The target is a DUF721 domain-containing protein from Archangium.

Target sequence: MMLPTMARRDPQTLEQLLPRVLARLAEQSGKAQSLVPVWNATVGPHISKHTRPYTLEAGELVITVASAEWAHTLSRQEPSLREQLNARLGTGAVSALVFRLE

Starting nanobody (numbered sequentially along the chain): QVQLVESGGGSVQAGGSLRLSCAASGKTSGILILGWFRQAPGKEREGVAALYVANGRAYYADSVKGRFTVSLDNAKNTVYLQMNSLKPEDTALYYCAASELMSRGLLSPSNYAYWGQGTQVTVSA

Computed backbone of the complex, before any changes:
């Protein structure tokens, strides 16, 4: 099936495109489980053990956290975390990052 | 699932004090932030004071700093707003609000999902 699968222009790499596709899917469903890998890569293994993406609706990404202390700590880092997420997900994918208890 | 009931409003002369109470009931274990808001006739609802449930740390609008104190009694699930040195411009309907979402906008009404009915505070000159 050579001809239907061959393109004259190389597509963007899967690494560049996959997070953006996953962000679109999350926006359409309102559920953010597809964003778990991007979240984990952004915050690292220590934080990821205590946090999980929950919903993405109208640009608001809700993260569930294991404790009120995690909610407080991560909320102080919101601008940096949001910027790092959007660098992977596409400009404007997340307009606000908020935290709730699991 | 969270119900908030305010009480303690009333009329007082300028310079006086009032203490508002807000009793929380229902499924309160997920609440991270408690706040007090007010709305005067013809004005938008504005944040007055808020606190983090986890550590009791409080935040205030500039217009009330030094005059108002917010506090929480966890045993009674009741938040208080002590209002001292009241001014006529403090006249408003005061609302208690609660949020299960930790966000940066502690005094922004849009971050709160649960609201009480409000209690009227009237301060005469």
């Amino acid at each position: 099936m050579m001809l239907p699968t061959m393109a004259r222009r190389d597509p963007q790499t899967l690494e560049q495109l996959l997070p953006r596709v996953l962000a679109r899917l999350a926006e359409q469903s309102g559920k953010a489980q597809s964003l778990v890998p991007v979240w984990n890569a952004t915050v690292g293994p220590h934080i990821s053990k205590h946090t999980r993406p929950y919903t993405l609706e109208a640009g608001e990404l809700v993260i569930t956290v294991a404790s009120a202390e995690w909610a407080h700590t991560l909320s102080r880092q919101e601008p940096s975390l949001r910027e790092q997420l959007n660098a992977r997900l596409g400009t404007g994918a997340v307009s606000a990052l908020v935290f709730r208890l699991e | 699932q969270v119900q908030l009931v305010e009480s303690g409003g009333g009329s007082v002369q300028a310079g006086g004090s009032l203490r508002l109470s807000c009793a929380a009931s229902g499924k309160t274990s997920g609440i991270l932030i408690l706040g007090w808001f007010r709305q005067a006739p013809g004005k938008e609802r504005e944040g007055v004071a808020a606190l983090y449930v986890a550590n009791g740390r409080a935040y205030y609008a500039d217009s009330v700093k030094g005059r108002f104190t917010v506090s929480l009694d966890n045993a009674k699930n009741t938040v208080y707003l002590q209002m001292n040195s009241l001014k006529p411009e403090d006249t408003a309907l005061y609302y208690c609000a609660a949020s299960e979402l930790m966000s940066r906008g502690l005094l922004s009404p849009s971050n709160y999902a649960y609201w009480g009915q409000g209690t009227q505070v009237t301060v005469s000159a």

All structures and binding effects here are computed rather than measured.

## Arg104Tyr

The binder's CDR3 Arg104 rests against target Glu78 and Pro79. Does Arg104Tyr strengthen binding?

No, predicted binding gets far weaker. No reliable complex emerges, so the cause is unclear, and the starting design remains the incumbent.

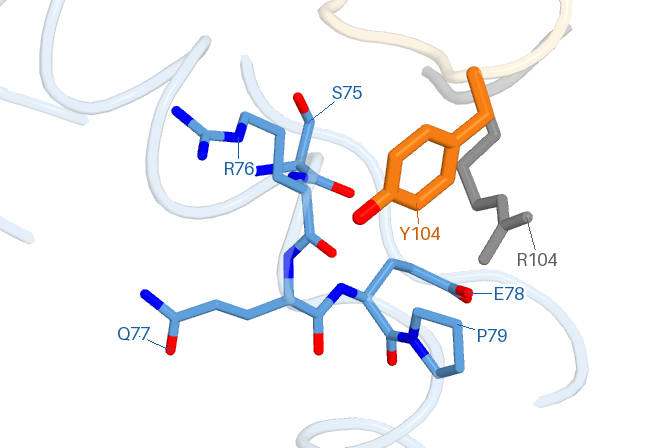
Arg104Tyr overlaid on the earlier pose near target Glu78 and Pro79, with the old side chain gray, the new one orange and target residues blue. Dashes in these pictures mark polar contacts in a single prediction; the discussion ignores those that don't recur across predictions.

## Gly30Trp

Gly30 in CDR1 grazes target Leu101. Could you tell me whether Gly30Trp improves affinity?

No, predicted affinity drops sharply, and the binder's placement becomes uncertain. A rigid, bulky ring may not fit here.

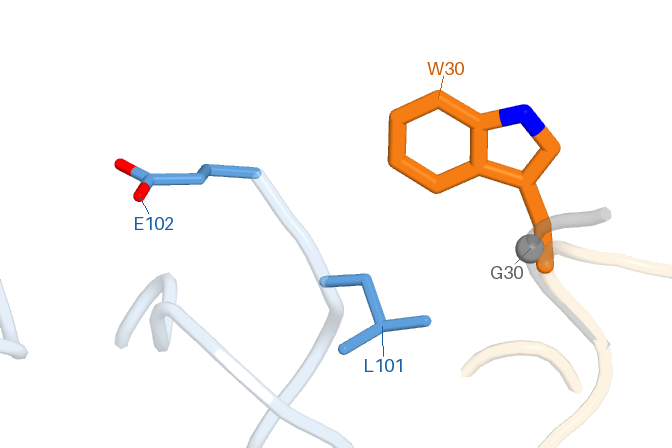
Gly30Trp with target Leu101 and Glu102.

## Leu101Glu

The binder's own Leu101, in CDR3, lies against target Val98 and Arg100. How would you summarise the consequence of Leu101Glu?

Greatly reduced predicted binding, with no dependable pose. Glutamate might pair with arginine, but burying its charge against valine probably costs more.

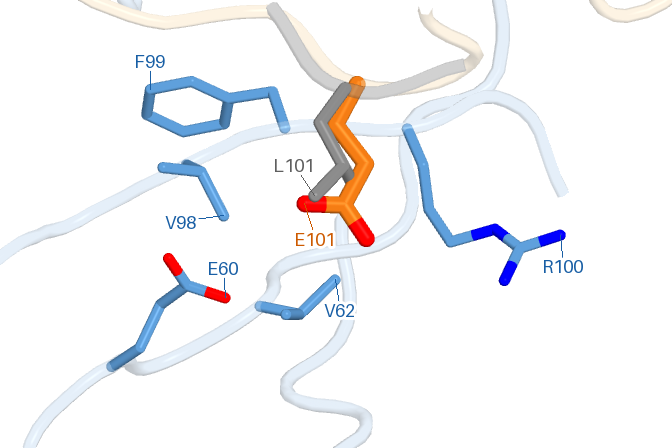
Leu101Glu overlaid on the earlier pose near target Val98 and Arg100.

## Met102Lys

Met102 contacts target Ala71, His72 and Phe99, and forms a backbone-to-backbone hydrogen bond with Phe99. Is Met102Lys a gain, loss or wash?

A large predicted loss, leaving no convincing complex. Lysine is similar in length, but this largely nonpolar site probably cannot accommodate its charge.

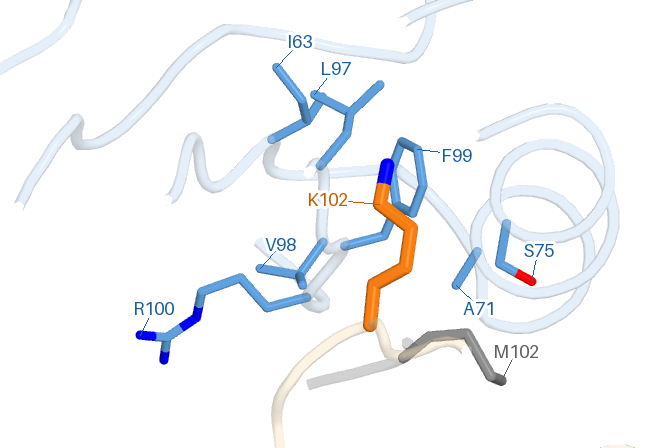
Met102Lys overlaid on the earlier pose near target Ala71 and Phe99.

## Leu101Phe

Does Leu101Phe, replacing the leucine against target Val98 and Arg100, strengthen binding?

No, modelled binding gets weaker. The ring keeps Arg100 but trades Val98 for Val62, while binder Met102 picks up target Ser75. Shape seems to matter as well as hydrophobicity.

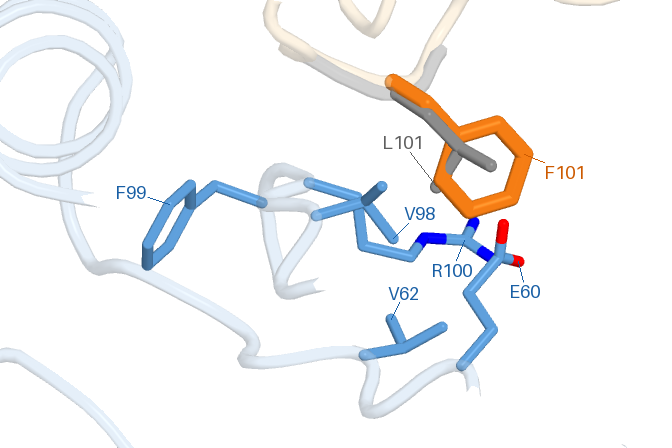
Leu101Phe with target Val62, Val98 and Arg100.

## Met102Thr

Met102 sits among target Ala71, His72 and Phe99. Can you say whether Met102Thr improves affinity?

No, computed affinity drops. The backbone bond to Phe99 survives, and binder Asn55 gains a hydrogen bond to target His72, but the packing at 102 disappears. Threonine is probably too short.

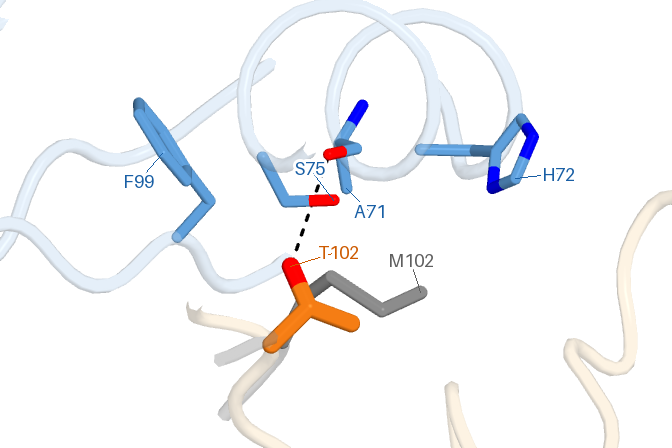
Met102Thr with target Ala71, His72 and Phe99.

## Ser29Thr

Ser29 in CDR1 only brushes target Leu101. What is the consequence of Ser29Thr?

Essentially unaltered predicted binding, so the incumbent stays. Threonine makes the same glancing contact, and its extra methyl apparently finds little to do.

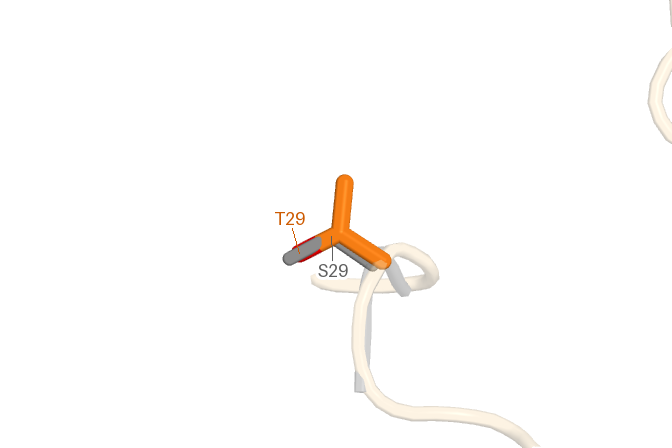
Ser29Thr, with no target residue close enough to draw.

## Arg104Leu

Arg104Leu replaces the arginine beside target Glu78 and Pro79: gain, loss or wash?

A heavy predicted loss, without a trustworthy pose. A short, purely nonpolar side chain may suit Glu78 poorly, though no contacts are available to confirm this.

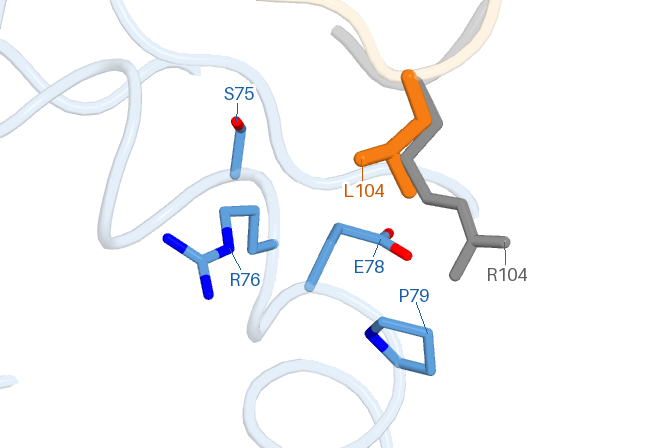
Arg104Leu overlaid on the earlier pose near target Glu78 and Pro79.

## Gly30Arg

Gly30 scarcely reaches target Leu101. Does Gly30Arg strengthen binding?

Yes, predicted binding strengthens, and this variant becomes the incumbent. Arg30 hydrogen-bonds to the backbone of target Glu102. That bond appears to outweigh the nearby positive charge of target Arg100 and the loss of binder Leu101's contact with that residue. Unlike tryptophan, arginine offers flexible reach.

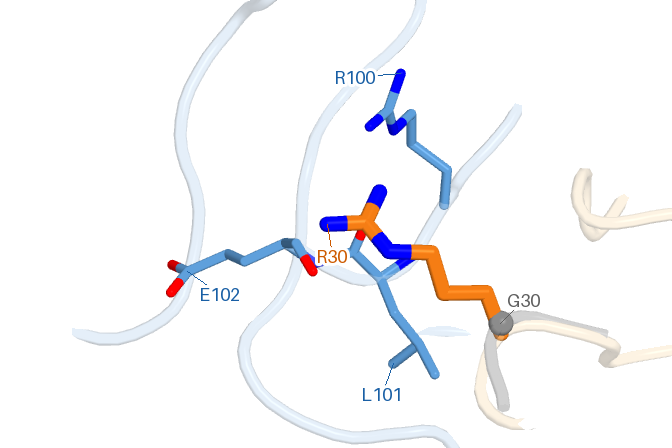
Gly30Arg with target Arg100, Leu101 and Glu102.

## Ser29Arg

Next door, Ser29 still just skims target Leu101. Would you expect Ser29Arg to improve affinity?

No, predicted affinity is about steady, and serine stays. The arginine only brushes target Leu101 and Glu102, suggesting that this position lies at the interface's fringe.

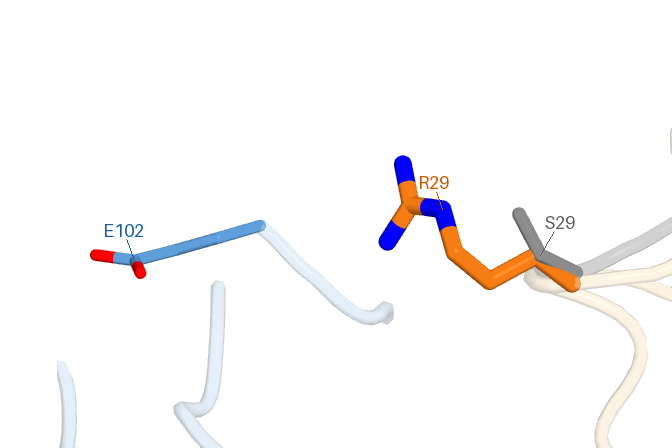
Ser29Arg with target Glu102.

## Met102Leu

Met102 touches target Ala71, His72 and Phe99. What does Met102Leu do to binding?

It enhances predicted binding and joins Arg30 in the incumbent. Leucine keeps the Phe99 backbone bond and nestles against Ala71 and Ser75, while binder Leu32 and Leu101 both gain contact with target Arg100. Its compact, nonpolar shape may seat the neighbouring residues better.

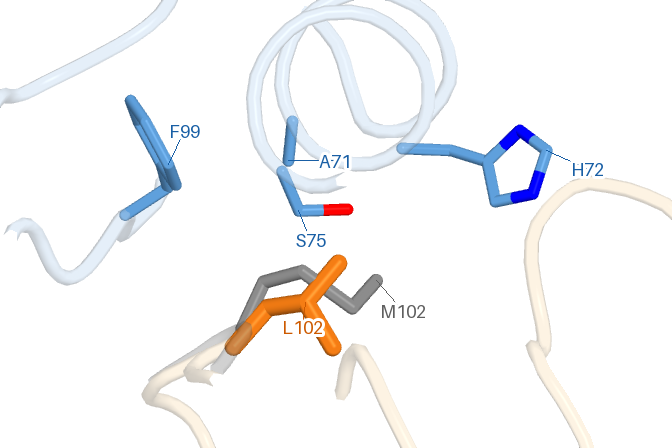
Met102Leu with target Ala71, Ser75 and Phe99.

## Asn55His

In the incumbent, CDR2's Asn55 hydrogen-bonds to target His72. Is Asn55His a gain, loss or wash?

A large predicted loss. Histidine gives up the bond and merely grazes target Glu69. Binder Leu32 also loses target Ala71, and binder Ala54 loses target Ala68, so the larger ring may push the binder off this helix.

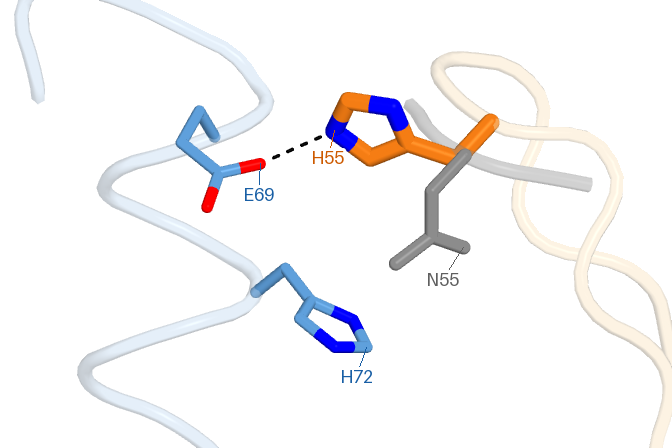
Asn55His with target Glu69 and His72.

## Tyr52Arg

Tyr52 in CDR2 leans on target His72. Does Tyr52Arg strengthen binding?

No, modelled binding gets much weaker. Arginine still contacts His72 and adds hydrogen bonds to it and Ser75, but binder Leu32 loses target Ala71 and Arg100. The new bonds apparently cannot make up for the missing ring and disturbed packing.

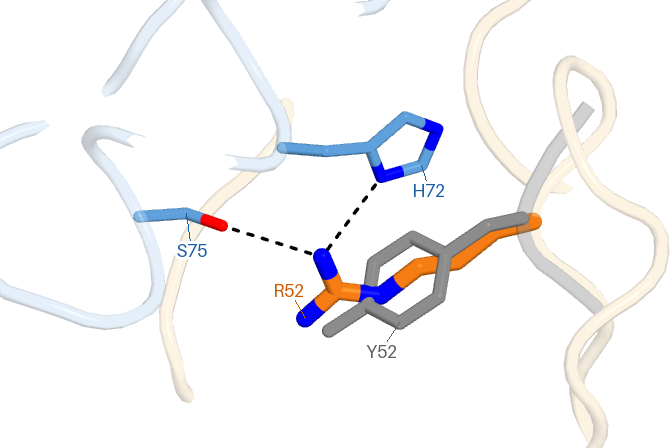
Tyr52Arg with target His72 and Ser75.

## Tyr52His

Could you tell me whether Tyr52His, which puts a different ring against target His72, improves affinity?

No, predicted affinity drops, though less than with arginine. Histidine both contacts and hydrogen-bonds to His72, so the contacts do not explain the decline. Tyrosine's broader ring may simply fit better.

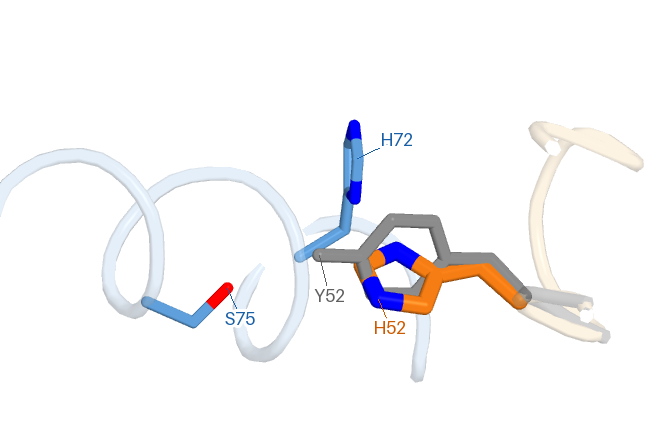
Tyr52His with target His72 and Ser75.

## Arg104Tyr revisited

With Arg30 and Leu102 in place, Arg104 lies against target Glu78 in a salt bridge, but also near positively charged target Arg82. What is the consequence of Arg104Tyr now?

Enhanced predicted binding, making this the incumbent. Tyr104 spreads across target Arg76, Glu78 and Pro79 and forms a backbone hydrogen bond with Arg76, although binder Ser103 loses target Val98. Broader packing and relief of charge repulsion probably help. Since the same substitution fares badly in the starting design, the benefit seems to depend on Gly30Arg, Met102Leu or both.

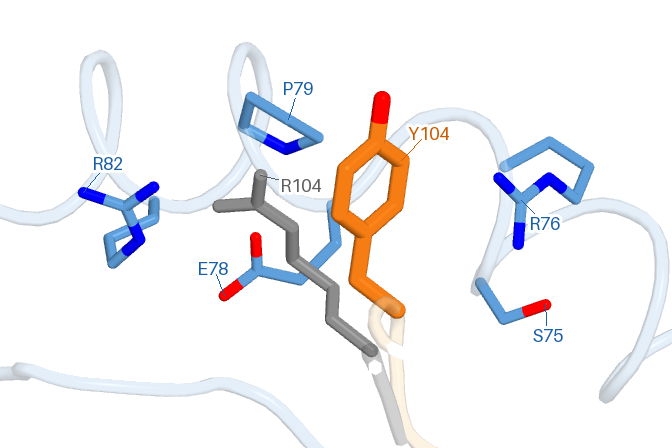
Arg104Tyr with target Arg76, Glu78, Pro79 and Arg82.

## Tyr104Gln

Tyr104 covers target Arg76, Glu78 and Pro79. Is Tyr104Gln a gain, loss or wash?

A predicted loss. Glutamine hydrogen-bonds to the backbone of target Ser75 but packs only against Glu78. Binder Ser103 regains target Val98, while Arg30 loses its packing against target Leu101. Glutamine also lacks a charge, so tyrosine's advantage probably owes much to its ring.

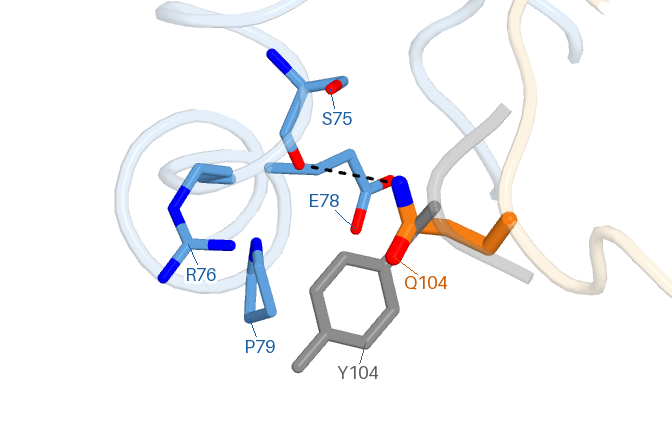
Tyr104Gln with target Ser75, Arg76, Glu78 and Pro79.

## Leu102Tyr

Leu102 fits against target Ala71 and Ser75, its backbone bonded to Phe99. Does Leu102Tyr strengthen binding?

No, predicted binding gets far weaker, and no credible pose remains. A site that takes methionine or leucine is probably too tight for tyrosine.

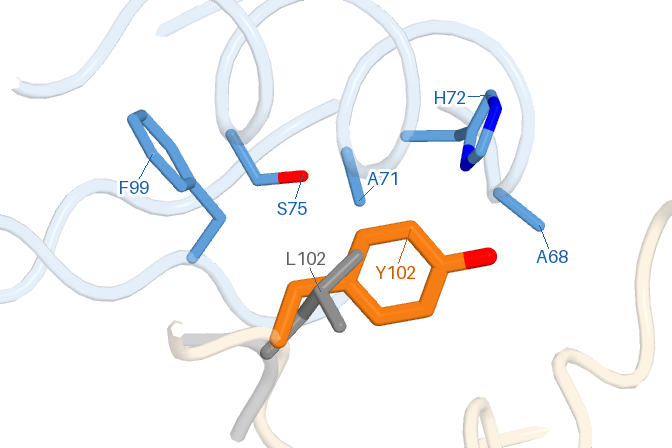
Leu102Tyr with target Ala71, Ser75 and Phe99.

## Leu101Trp

Binder Leu101 rests on target Val98 and Arg100. Can you say whether Leu101Trp improves affinity?

No, computed affinity drops steeply, with no reliable placement. Together with the phenylalanine variant, this suggests that larger rings fit increasingly poorly here.

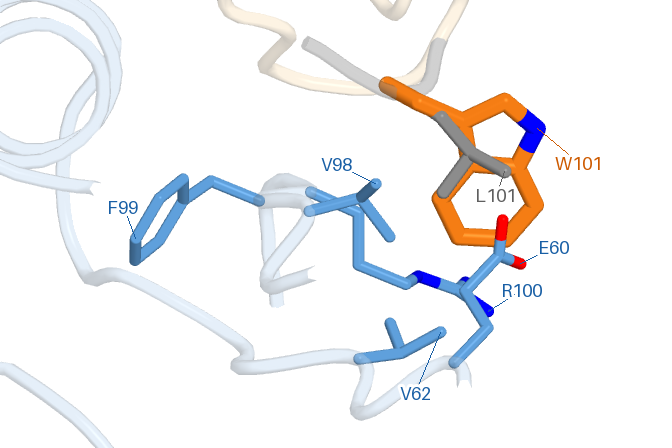
Leu101Trp overlaid on the earlier pose near target Val98 and Arg100.

## What this target wants

The best design overall is Gly30Arg + Met102Leu + Arg104Tyr. It is predicted to bind far better than the start, with a confidently modelled interface.

Final sequence: QVQLVESGGGSVQAGGSLRLSCAASGKTSRILILGWFRQAPGKEREGVAALYVANGRAYYADSVKGRFTVSLDNAKNTVYLQMNSLKPEDTALYYCAASELLSYGLLSPSNYAYWGQGTQVTVSA

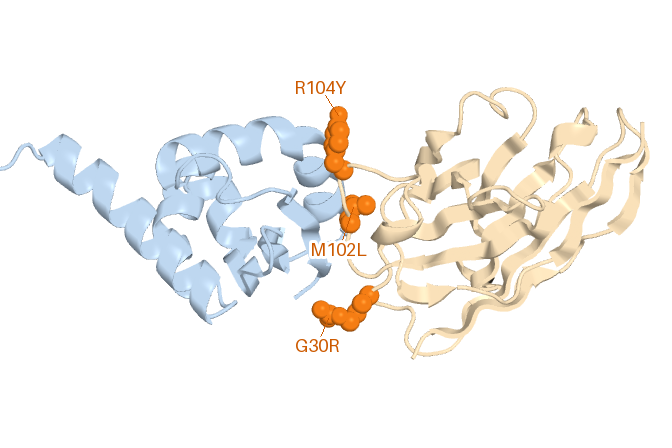
The final complex, with the target pale blue, the binder pale orange and the side chains that differ from the start as orange spheres.

The predictions favor medium-sized aliphatic residues at the heart of CDR3: Leu101 against target Val98 and Arg100, and Leu102 against target Ala71 and Ser75, its backbone bonded to Phe99. They disfavor the charged and aromatic residues tried at both positions, and a short threonine at 102. At 104 they favor tyrosine across target Arg76, Glu78 and Pro79, but only in the design already carrying Arg30 and Leu102.

In CDR1, they favor a long, flexible hydrogen-bond donor at 30, where arginine reaches the backbone of target Leu101 and Glu102, and disfavor tryptophan. Position 29 seems to matter little. Binder Leu32 spans target Ala68, Ala71, Arg100 and Leu101, and Ala54 touches Ala68. Neither is varied here, but their contacts look worth preserving.

In CDR2, the predictions favor Tyr52's broad ring and Asn55's small amide around target His72. Trading close packing for extra hydrogen bonds is best avoided.